Student: The target is a phosphoesterase, with this sequence: MKVLIISDNHGDKTILDEIKEKYQDQVDGMIHCGDSELNDTDGIWETYQPVEGNCDYYGDYPTERIVEIGDASFLVVHGHRHRVKQDLSYLAEAAQQKGLQFAFYGHTHIPKVDQIGDVYVINPGSIAQPRYPYSVGTYAVLEWTDTERRITYYDRDHQAYDELSQEL

The starting minibinder is: SKELKKKYRRIRKETKEKYGNLPVDKDFEKNYQKALKEFREAVKELMEKGLEFLEEDVEDALLKLISQKAANKVVKLKAKQ

Folding the sequences together gives this model.
């Protein structure tokens, strides 16, 4: 099973369309962690499952989602209401209270994988506005089987970014 | 609310027009602090009326409106502290 996670494109619809065309037949789901700055009626939302970020002002998006893919379930938030800049334990606790082992967030523009208790808390980074020390836009693909889980980060040229890619 | 979102859109547009191309030069820190002060004042009423920002998120919202080079300069300056 594979899920693609992308975030914080800040109005760059072209990159969302490009990634859709490349991956839509290769992954089992596509998640957007907010700050798209697109209308909530945009056709792209037939492909990506979005949440509201703090810069989303052209429509009404859900503030959170629980996304189910195969036997896995994922809490999805933007993170601007979850203190993700200060302490990821708040988001991890929210996922744990729902019985989920995964939470995806955005907002910080920092690609990151953390394990807090039994919860993996994952930021795909910003595809459009990377933050220092990172200099390239990123997205991520989480792949899992019954026995293995792996996250791979990619740049805008779809090249693997091995520094962040890891087994979970 | 739709009214608060509409006012915020207008403030973001005006801020981007005025400060979107803020140069990274010898006066950058002074000019950035001026931009930040003006943006905070512009959104203050909206925050009081229920536009959901945390105070620390106001600067992050500004960083999303200026150039990538300028935003990274701010992040680098904060990392030295």
């Amino acid at each position: 099973m594979k899920v693609l996670i992308i975030s914080d494109n800040h109005g760059d619809k072209t990159i969302l369309d490009e990634i859709k065309e490349k991956y839509q037949d290769q992954v089992d789901g596509m998640i957007h962690c907010g700050d798209s700055e697109l209308n909530d009626t945009d056709g792209i939302w037939e492909t990506y499952q979005p949440v509201e970020g703090n810069c989303d002002y052209y429509g009404d998006y859900p503030t959170e989602r629980i996304v189910e893919i195969g036997d896995a379930s994922f809490l999805v938030v933007h993170g601007h209401r979850h203190r993700v800049k200060q302490d990821l334990s708040y988001l991890a606790e929210a996922a744990q209270q729902k019985g989920l082992q995964f939470a995806f967030y955005g907002h910080t523009h920092i690609p990151k994988v953390d394990q807090i208790g039994d919860v993996y808390v994952i930021n795909p980074g910003s595809i459009a506005q990377p933050r220092y020390p990172y200099s390239v836009g990123t997205y991520a693909v989480l792949e899992w089987t019954d026995t293995e889980r792996r996250i791979t980060y990619y740049d805008r040229d779809h090249q693997a970014y091995d520094e962040l890619s890891q087994e979970l | 609310s739709k009214e608060l979102k509409k006012k915020y859109r207008r403030i973001r547009k005006e801020t981007k027009e005025k400060y979107g191309n803020l140069p990274v030069d010898k006066d950058f820190e002074k000019n950035y602090q001026k931009a930040l002060k003006e943006f905070r004042e512009a959104v203050k009423e909206l925050m009081e009326k229920g536009l959901e920002f945390l105070e620390e998120d106001v600067e992050d919202a500004l960083l999303k409106l200026i150039s990538q080079k300028a935003a990274n300069k701010v992040v680098k300056l904060k990392a030295k502290q």

Tutor: Every structure and every effect on binding here comes from a computational prediction, not a measurement.

Student: What does Lys76 to Glu do, in the binder's fourth helix?

Tutor: Predicted binding is essentially unchanged, so the starting design remains the running best. Either side chain rests against the target's Tyr132, which suggests that charge matters little to this contact.

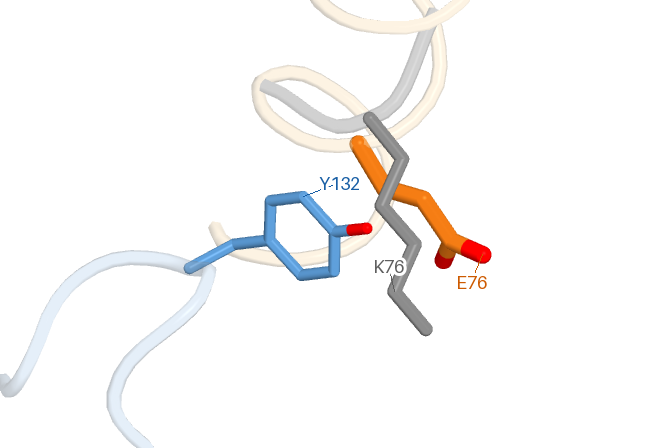
Lys76 to Glu beside target Tyr132, with the old side chain gray, the new one orange and target residues blue. Dashes in these pictures mark polar contacts in a single prediction; some don't hold up in repeat predictions, and the text doesn't count them.

Student: And Lys64 to Val, in the third helix?

Tutor: That candidate is predicted to bind far more tightly and becomes the running best. Lysine forms salt bridges with target Asp8 and Asp35, hydrogen-bonds to Asn54 and lies against His10, Cys55 and His109. Valine keeps only the His10 contact and a backbone hydrogen bond to target Gln129. Perhaps burying a long, charged side chain here costs more than its interactions repay.

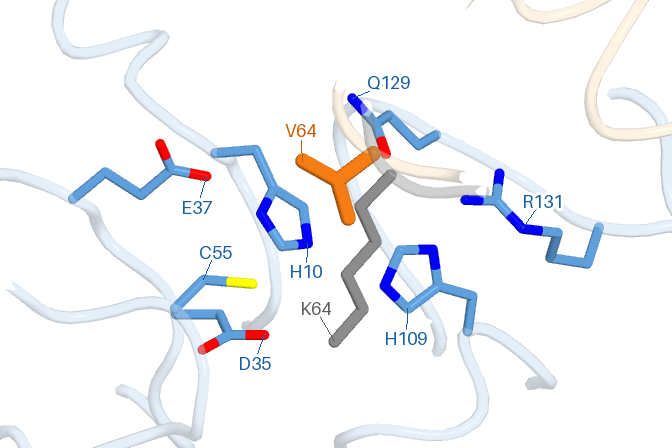
Lys64 to Val, with target His10, Asp35, Cys55, His109 and Gln129.

Student: What about Glu52 to Trp, in the binder's loop?

Tutor: The score hardly moves, and glutamate stays. Tryptophan gives up a salt bridge and a backbone hydrogen bond to target Arg81 and only grazes Asn54. It also removes a negative charge near the target's own Glu52, which may offset the loss.

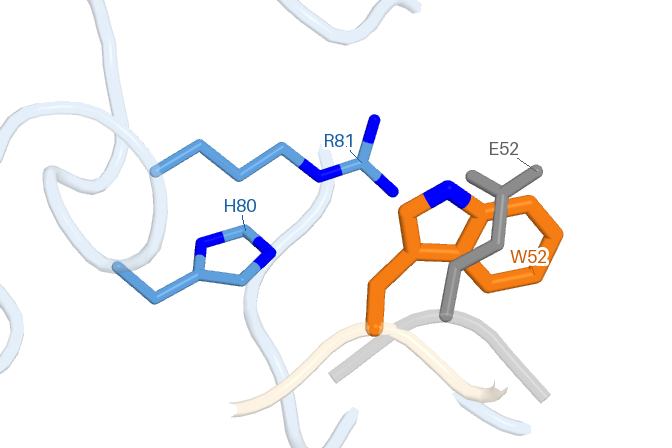
Glu52 to Trp, with target His80 and Arg81.

Student: How does Arg12 to Glu fare, in the first helix?

Tutor: The calculation strongly disfavors it. Arginine pairs with target Glu37 and lies against Cys55 and Tyr57, whereas the glutamate candidate cannot be placed reliably on the target. Repulsion from Glu37 is a likely cause.

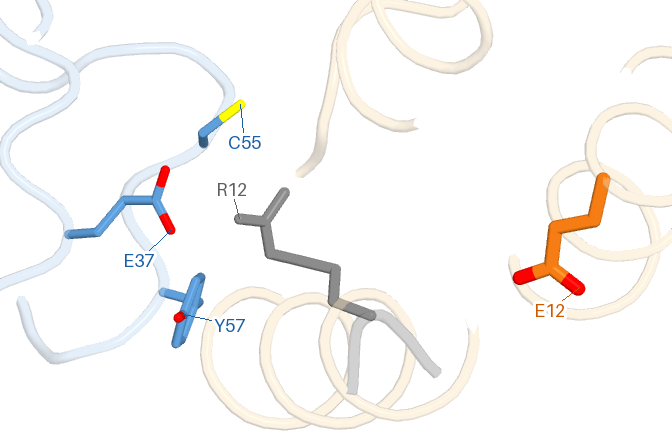
Arg12 to Glu, laid onto the earlier design's pose, with target Glu37, Cys55 and Tyr57.

Student: What happens with Val64 to Leu?

Tutor: It is predicted to bind much more weakly, so valine stays. Leucine still meets target His10 but loses the backbone hydrogen bond to Gln129. Elsewhere, binder Lys5 loses its salt bridge to target Glu52. Both side chains are hydrophobic, so size or shape probably makes the difference.

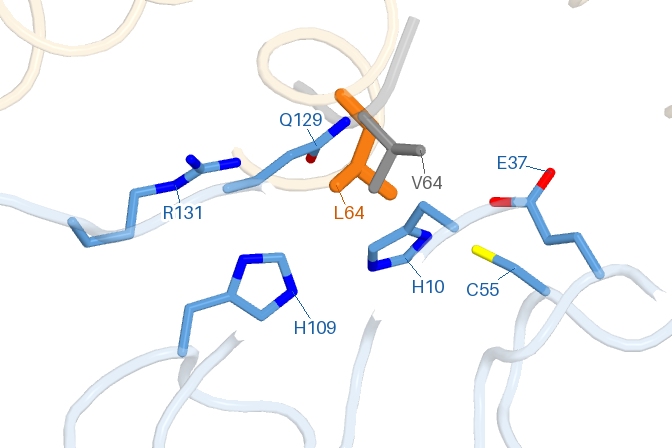
Val64 to Leu, with target His10, Cys55, His109 and Gln129.

Student: And the binder's Glu52 to Met?

Tutor: It comes out about level with the running best and is not kept. Methionine finds no lasting partner to replace target Arg81, so glutamate's contacts again seem to bring little net benefit.

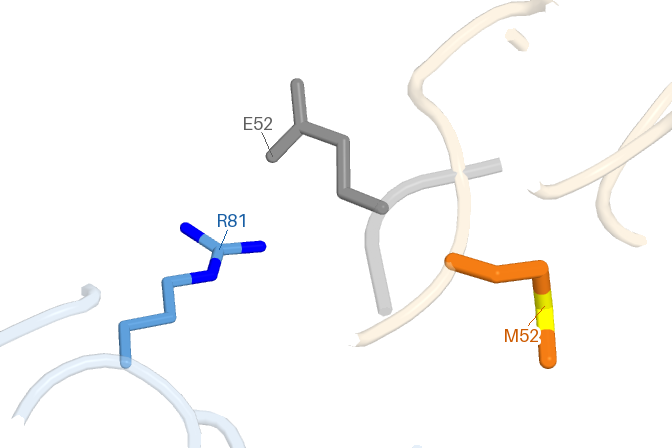
Glu52 to Met, with target Arg81.

Student: What does Asn72 to Glu do, in the fourth helix?

Tutor: This candidate is inferior by the score. Asparagine hydrogen-bonds to the backbone of target Tyr132, while glutamate makes no stable contact. The site may need an amide, which can donate a hydrogen bond as a carboxylate cannot. A new contact between binder Tyr8 and target Tyr57 does not compensate.

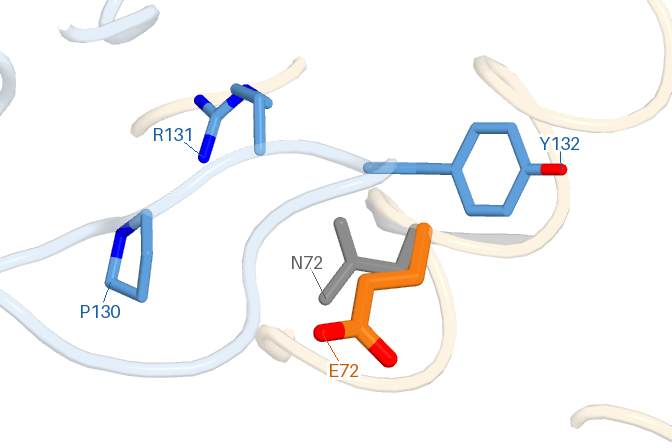
Asn72 to Glu, with target Pro130, Arg131 and Tyr132.

Student: What about Arg12 to Phe together with Asn72 to Leu?

Tutor: The pair is heavily disfavored by the calculation, and the binder's placement becomes uncertain. These hydrophobic side chains cannot reproduce the salt bridge to target Glu37 or the hydrogen bond to Tyr132, though their shares of the damage cannot be separated.

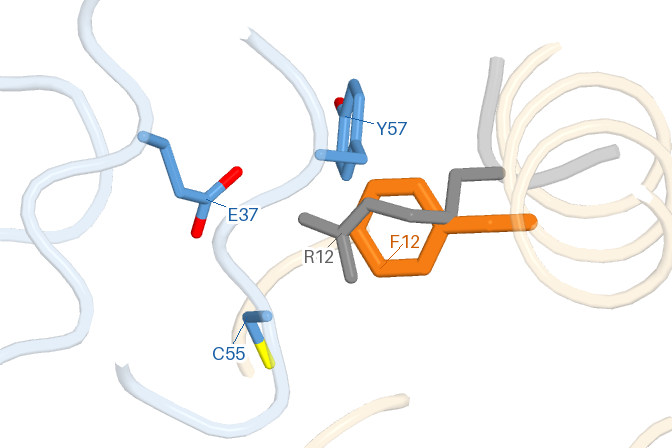
Arg12 to Phe, with target Glu37, Cys55 and Tyr57.

Student: How does Val64 to Gln compare?

Tutor: It is far inferior by the score. Glutamine keeps valine's contacts with target His10 and Gln129, so the local contacts do not explain the drop. Farther away, binder Glu52 loses its hold on target Arg81. One possibility is that the longer side chain shifts how the binder sits.

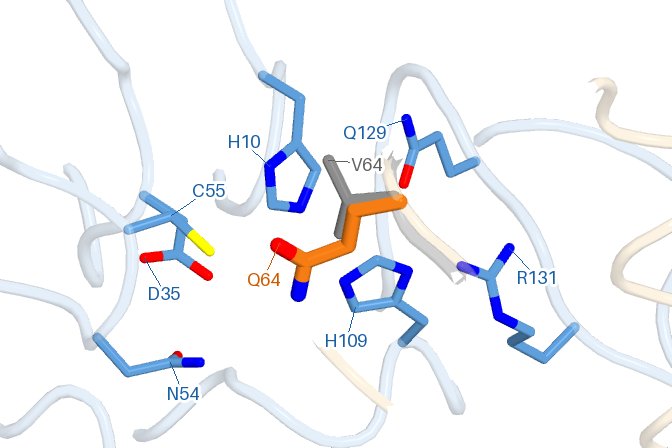
Val64 to Gln, with target His10, Asp35, Asn54 and Gln129.

Student: And Leu54 to Thr in the binder's loop, with Ala61 to Asn in the third helix?

Tutor: This candidate is predicted to bind more tightly and becomes the running best. Position 54 gives up a faint contact with target His80, while Asn61 brushes target Asn54, Cys55 and Tyr57, where alanine has no regular partner. Binder Tyr8 and Asn72 gain contacts with target Tyr57 and Arg131 respectively, and some others lapse, including that of binder Arg12 with Tyr57. Neither substitution can take the credit alone.

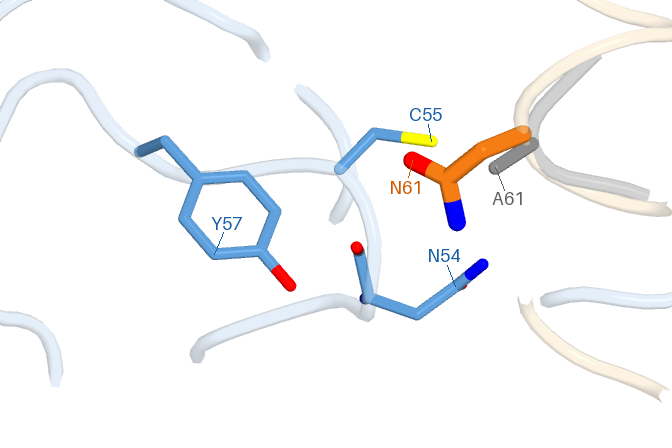
Ala61 to Asn, with target Asn54, Cys55 and Tyr57.

Student: What comes of Asn72 to Ser plus Lys76 to Ile?

Tutor: Weaker binding is predicted, so both are dropped. Isoleucine preserves lysine's contact with target Tyr132. Serine only skims Arg131 and Tyr132, losing asparagine's hydrogen bonds to the backbone of Pro130 and Tyr132, and binder Gln68 loses one to Arg131. Serine may be too short, although isoleucine could contribute too.

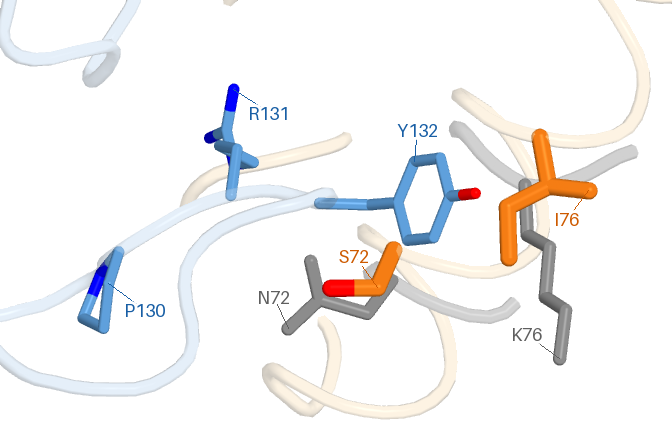
Asn72 to Ser and Lys76 to Ile, with target Pro130, Arg131 and Tyr132.

Student: What about Lys5 to Ile in the binder's first helix, with Asp60 to Leu in its third?

Tutor: The calculation disfavors that by a wide margin and finds no dependable binding arrangement. In the running best, Lys5 pairs with the target's Asp60, hydrogen-bonds to the Gly59 backbone and lies along Tyr57. The binder's Asp60 pairs with target Lys85. Hydrophobic replacements cannot make these salt bridges, and either loss or both could be responsible.

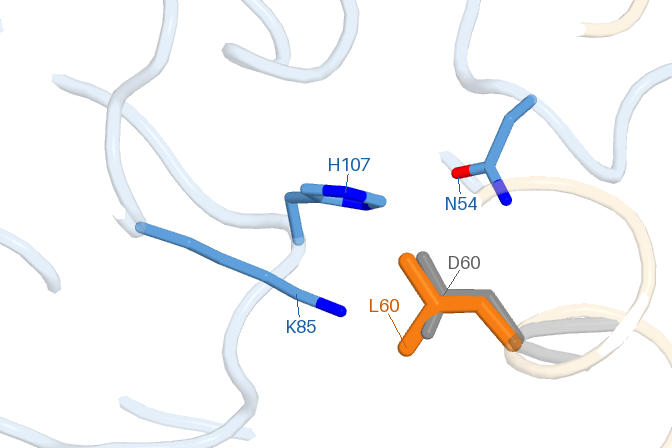
Asp60 to Leu, laid onto the earlier design's pose, with target Asn54, Lys85 and His107.

Student: And Val64 to Lys, restoring the starting residue?

Tutor: It is predicted to bind far more weakly. Lysine regains contacts with target Asp35, Asn54, Cys55 and His109, while binder Val75 loses touch with target Tyr132. More contacts need not mean a better fit: valine outranks lysine, leucine and glutamine, which suggests that this spot suits a compact side chain.

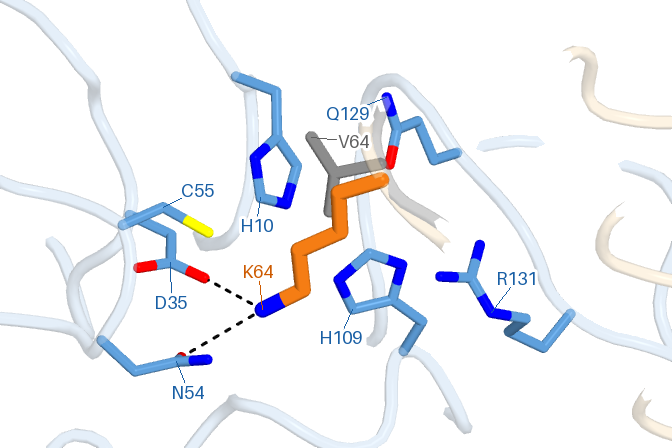
Val64 to Lys, with target His10, Asp35, Asn54, Cys55 and His109.

Student: How do Glu52 to Met and Phe53 to Tyr do together, in the binder's loop?

Tutor: The candidate is inferior by the score. Position 52 stays marginal, but position 53 moves from target Tyr57 to Arg81. Methionine at 52 is neutral in an earlier design, so suspicion falls on tyrosine and the lost Tyr57 contact, though the background here differs.

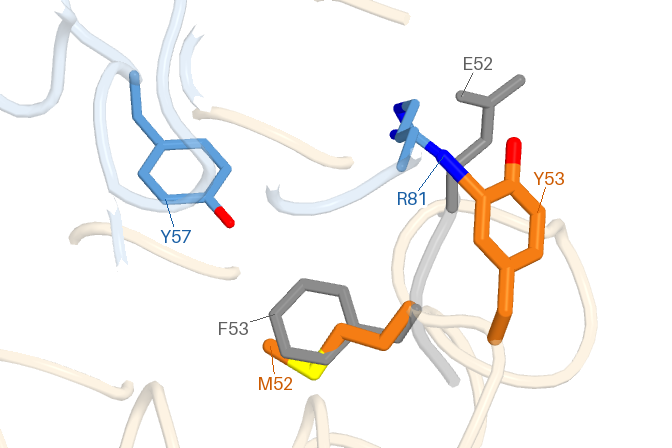
Glu52 to Met and Phe53 to Tyr, with the old binder laid onto the new pose beside target Tyr57 and Arg81.

Student: And Phe53 to Met?

Tutor: The calculation favors it, making it the running best. Methionine keeps the contact with target Tyr57. Binder Asp57 gains a hydrogen bond to target Asn54, and binder Asn61 settles against target Cys55, though binder Arg9 no longer leans on Tyr57. The flexible side chain may let the neighboring helix seat more closely.

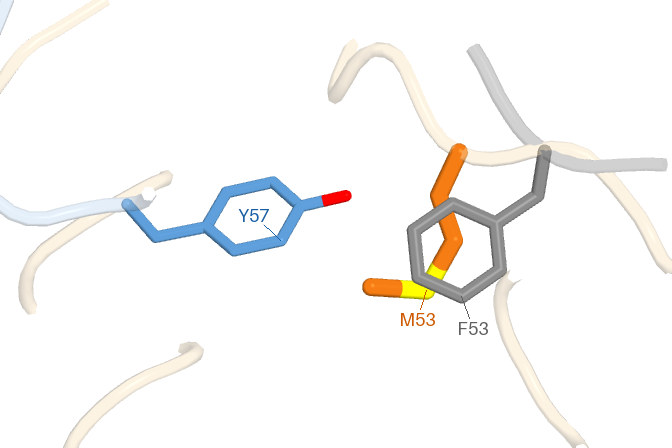
Phe53 to Met, with target Tyr57.

Student: What about Arg9 to Val in the first helix, with Thr54 to Tyr in the loop?

Tutor: Much weaker binding is predicted, and neither is kept. Valine still touches target Tyr58 but lacks arginine's hydrogen bond to the Tyr57 backbone, while the new tyrosine presses against target Arg81, which threonine only grazes. Polar links from binder Lys5, Glu56 and Asp57 to target Gly59, Lys85 and Asn54 also disappear. Either substitution could cause that disruption.

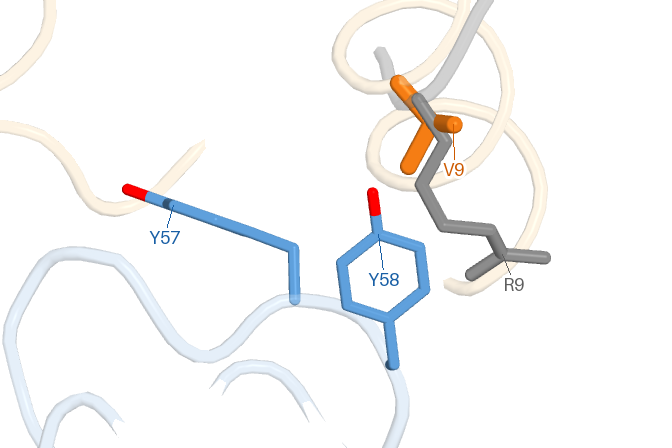
Arg9 to Val, with target Tyr57 and Tyr58.

Student: Which design is best overall?

Tutor: The one carrying Phe53 to Met, Leu54 to Thr, Ala61 to Asn and Lys64 to Val. It is predicted to bind far more tightly than the start, with a confidently modelled interface. Its sequence is: SKELKKKYRRIRKETKEKYGNLPVDKDFEKNYQKALKEFREAVKELMEKGLEMTEEDVEDNLLVLISQKAANKVVKLKAKQ

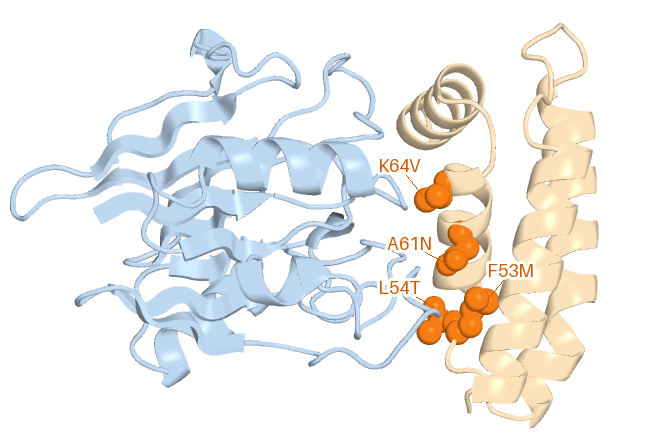
The final complex, with the target pale blue, the binder pale orange and side chains that differ from the start as orange spheres.

Student: So what does this target want from a binder?

Tutor: The predictions favor a compact, nonpolar valine at 64, against target His10. On the first helix they favor long, positive side chains: Arg12 for target Glu37 and, judging from paired substitutions, Lys5 for target Asp60 and Arg9 for the Tyr57 backbone. At 53 they prefer methionine to phenylalanine against target Tyr57, and at 72 an asparagine that hydrogen-bonds to the target's Tyr132 backbone.

In the best design, the binder's acidic Glu56, Asp57 and Asp60 face target Lys85 and Arg81, and its Asn61, favored together with Thr54, reaches the backbone of target Asn54. Binder positions 52 and 76 appear tolerant. The calculations argue against longer side chains at 64, negative charge at 12 or 72, and trading the polar anchors for hydrophobic residues.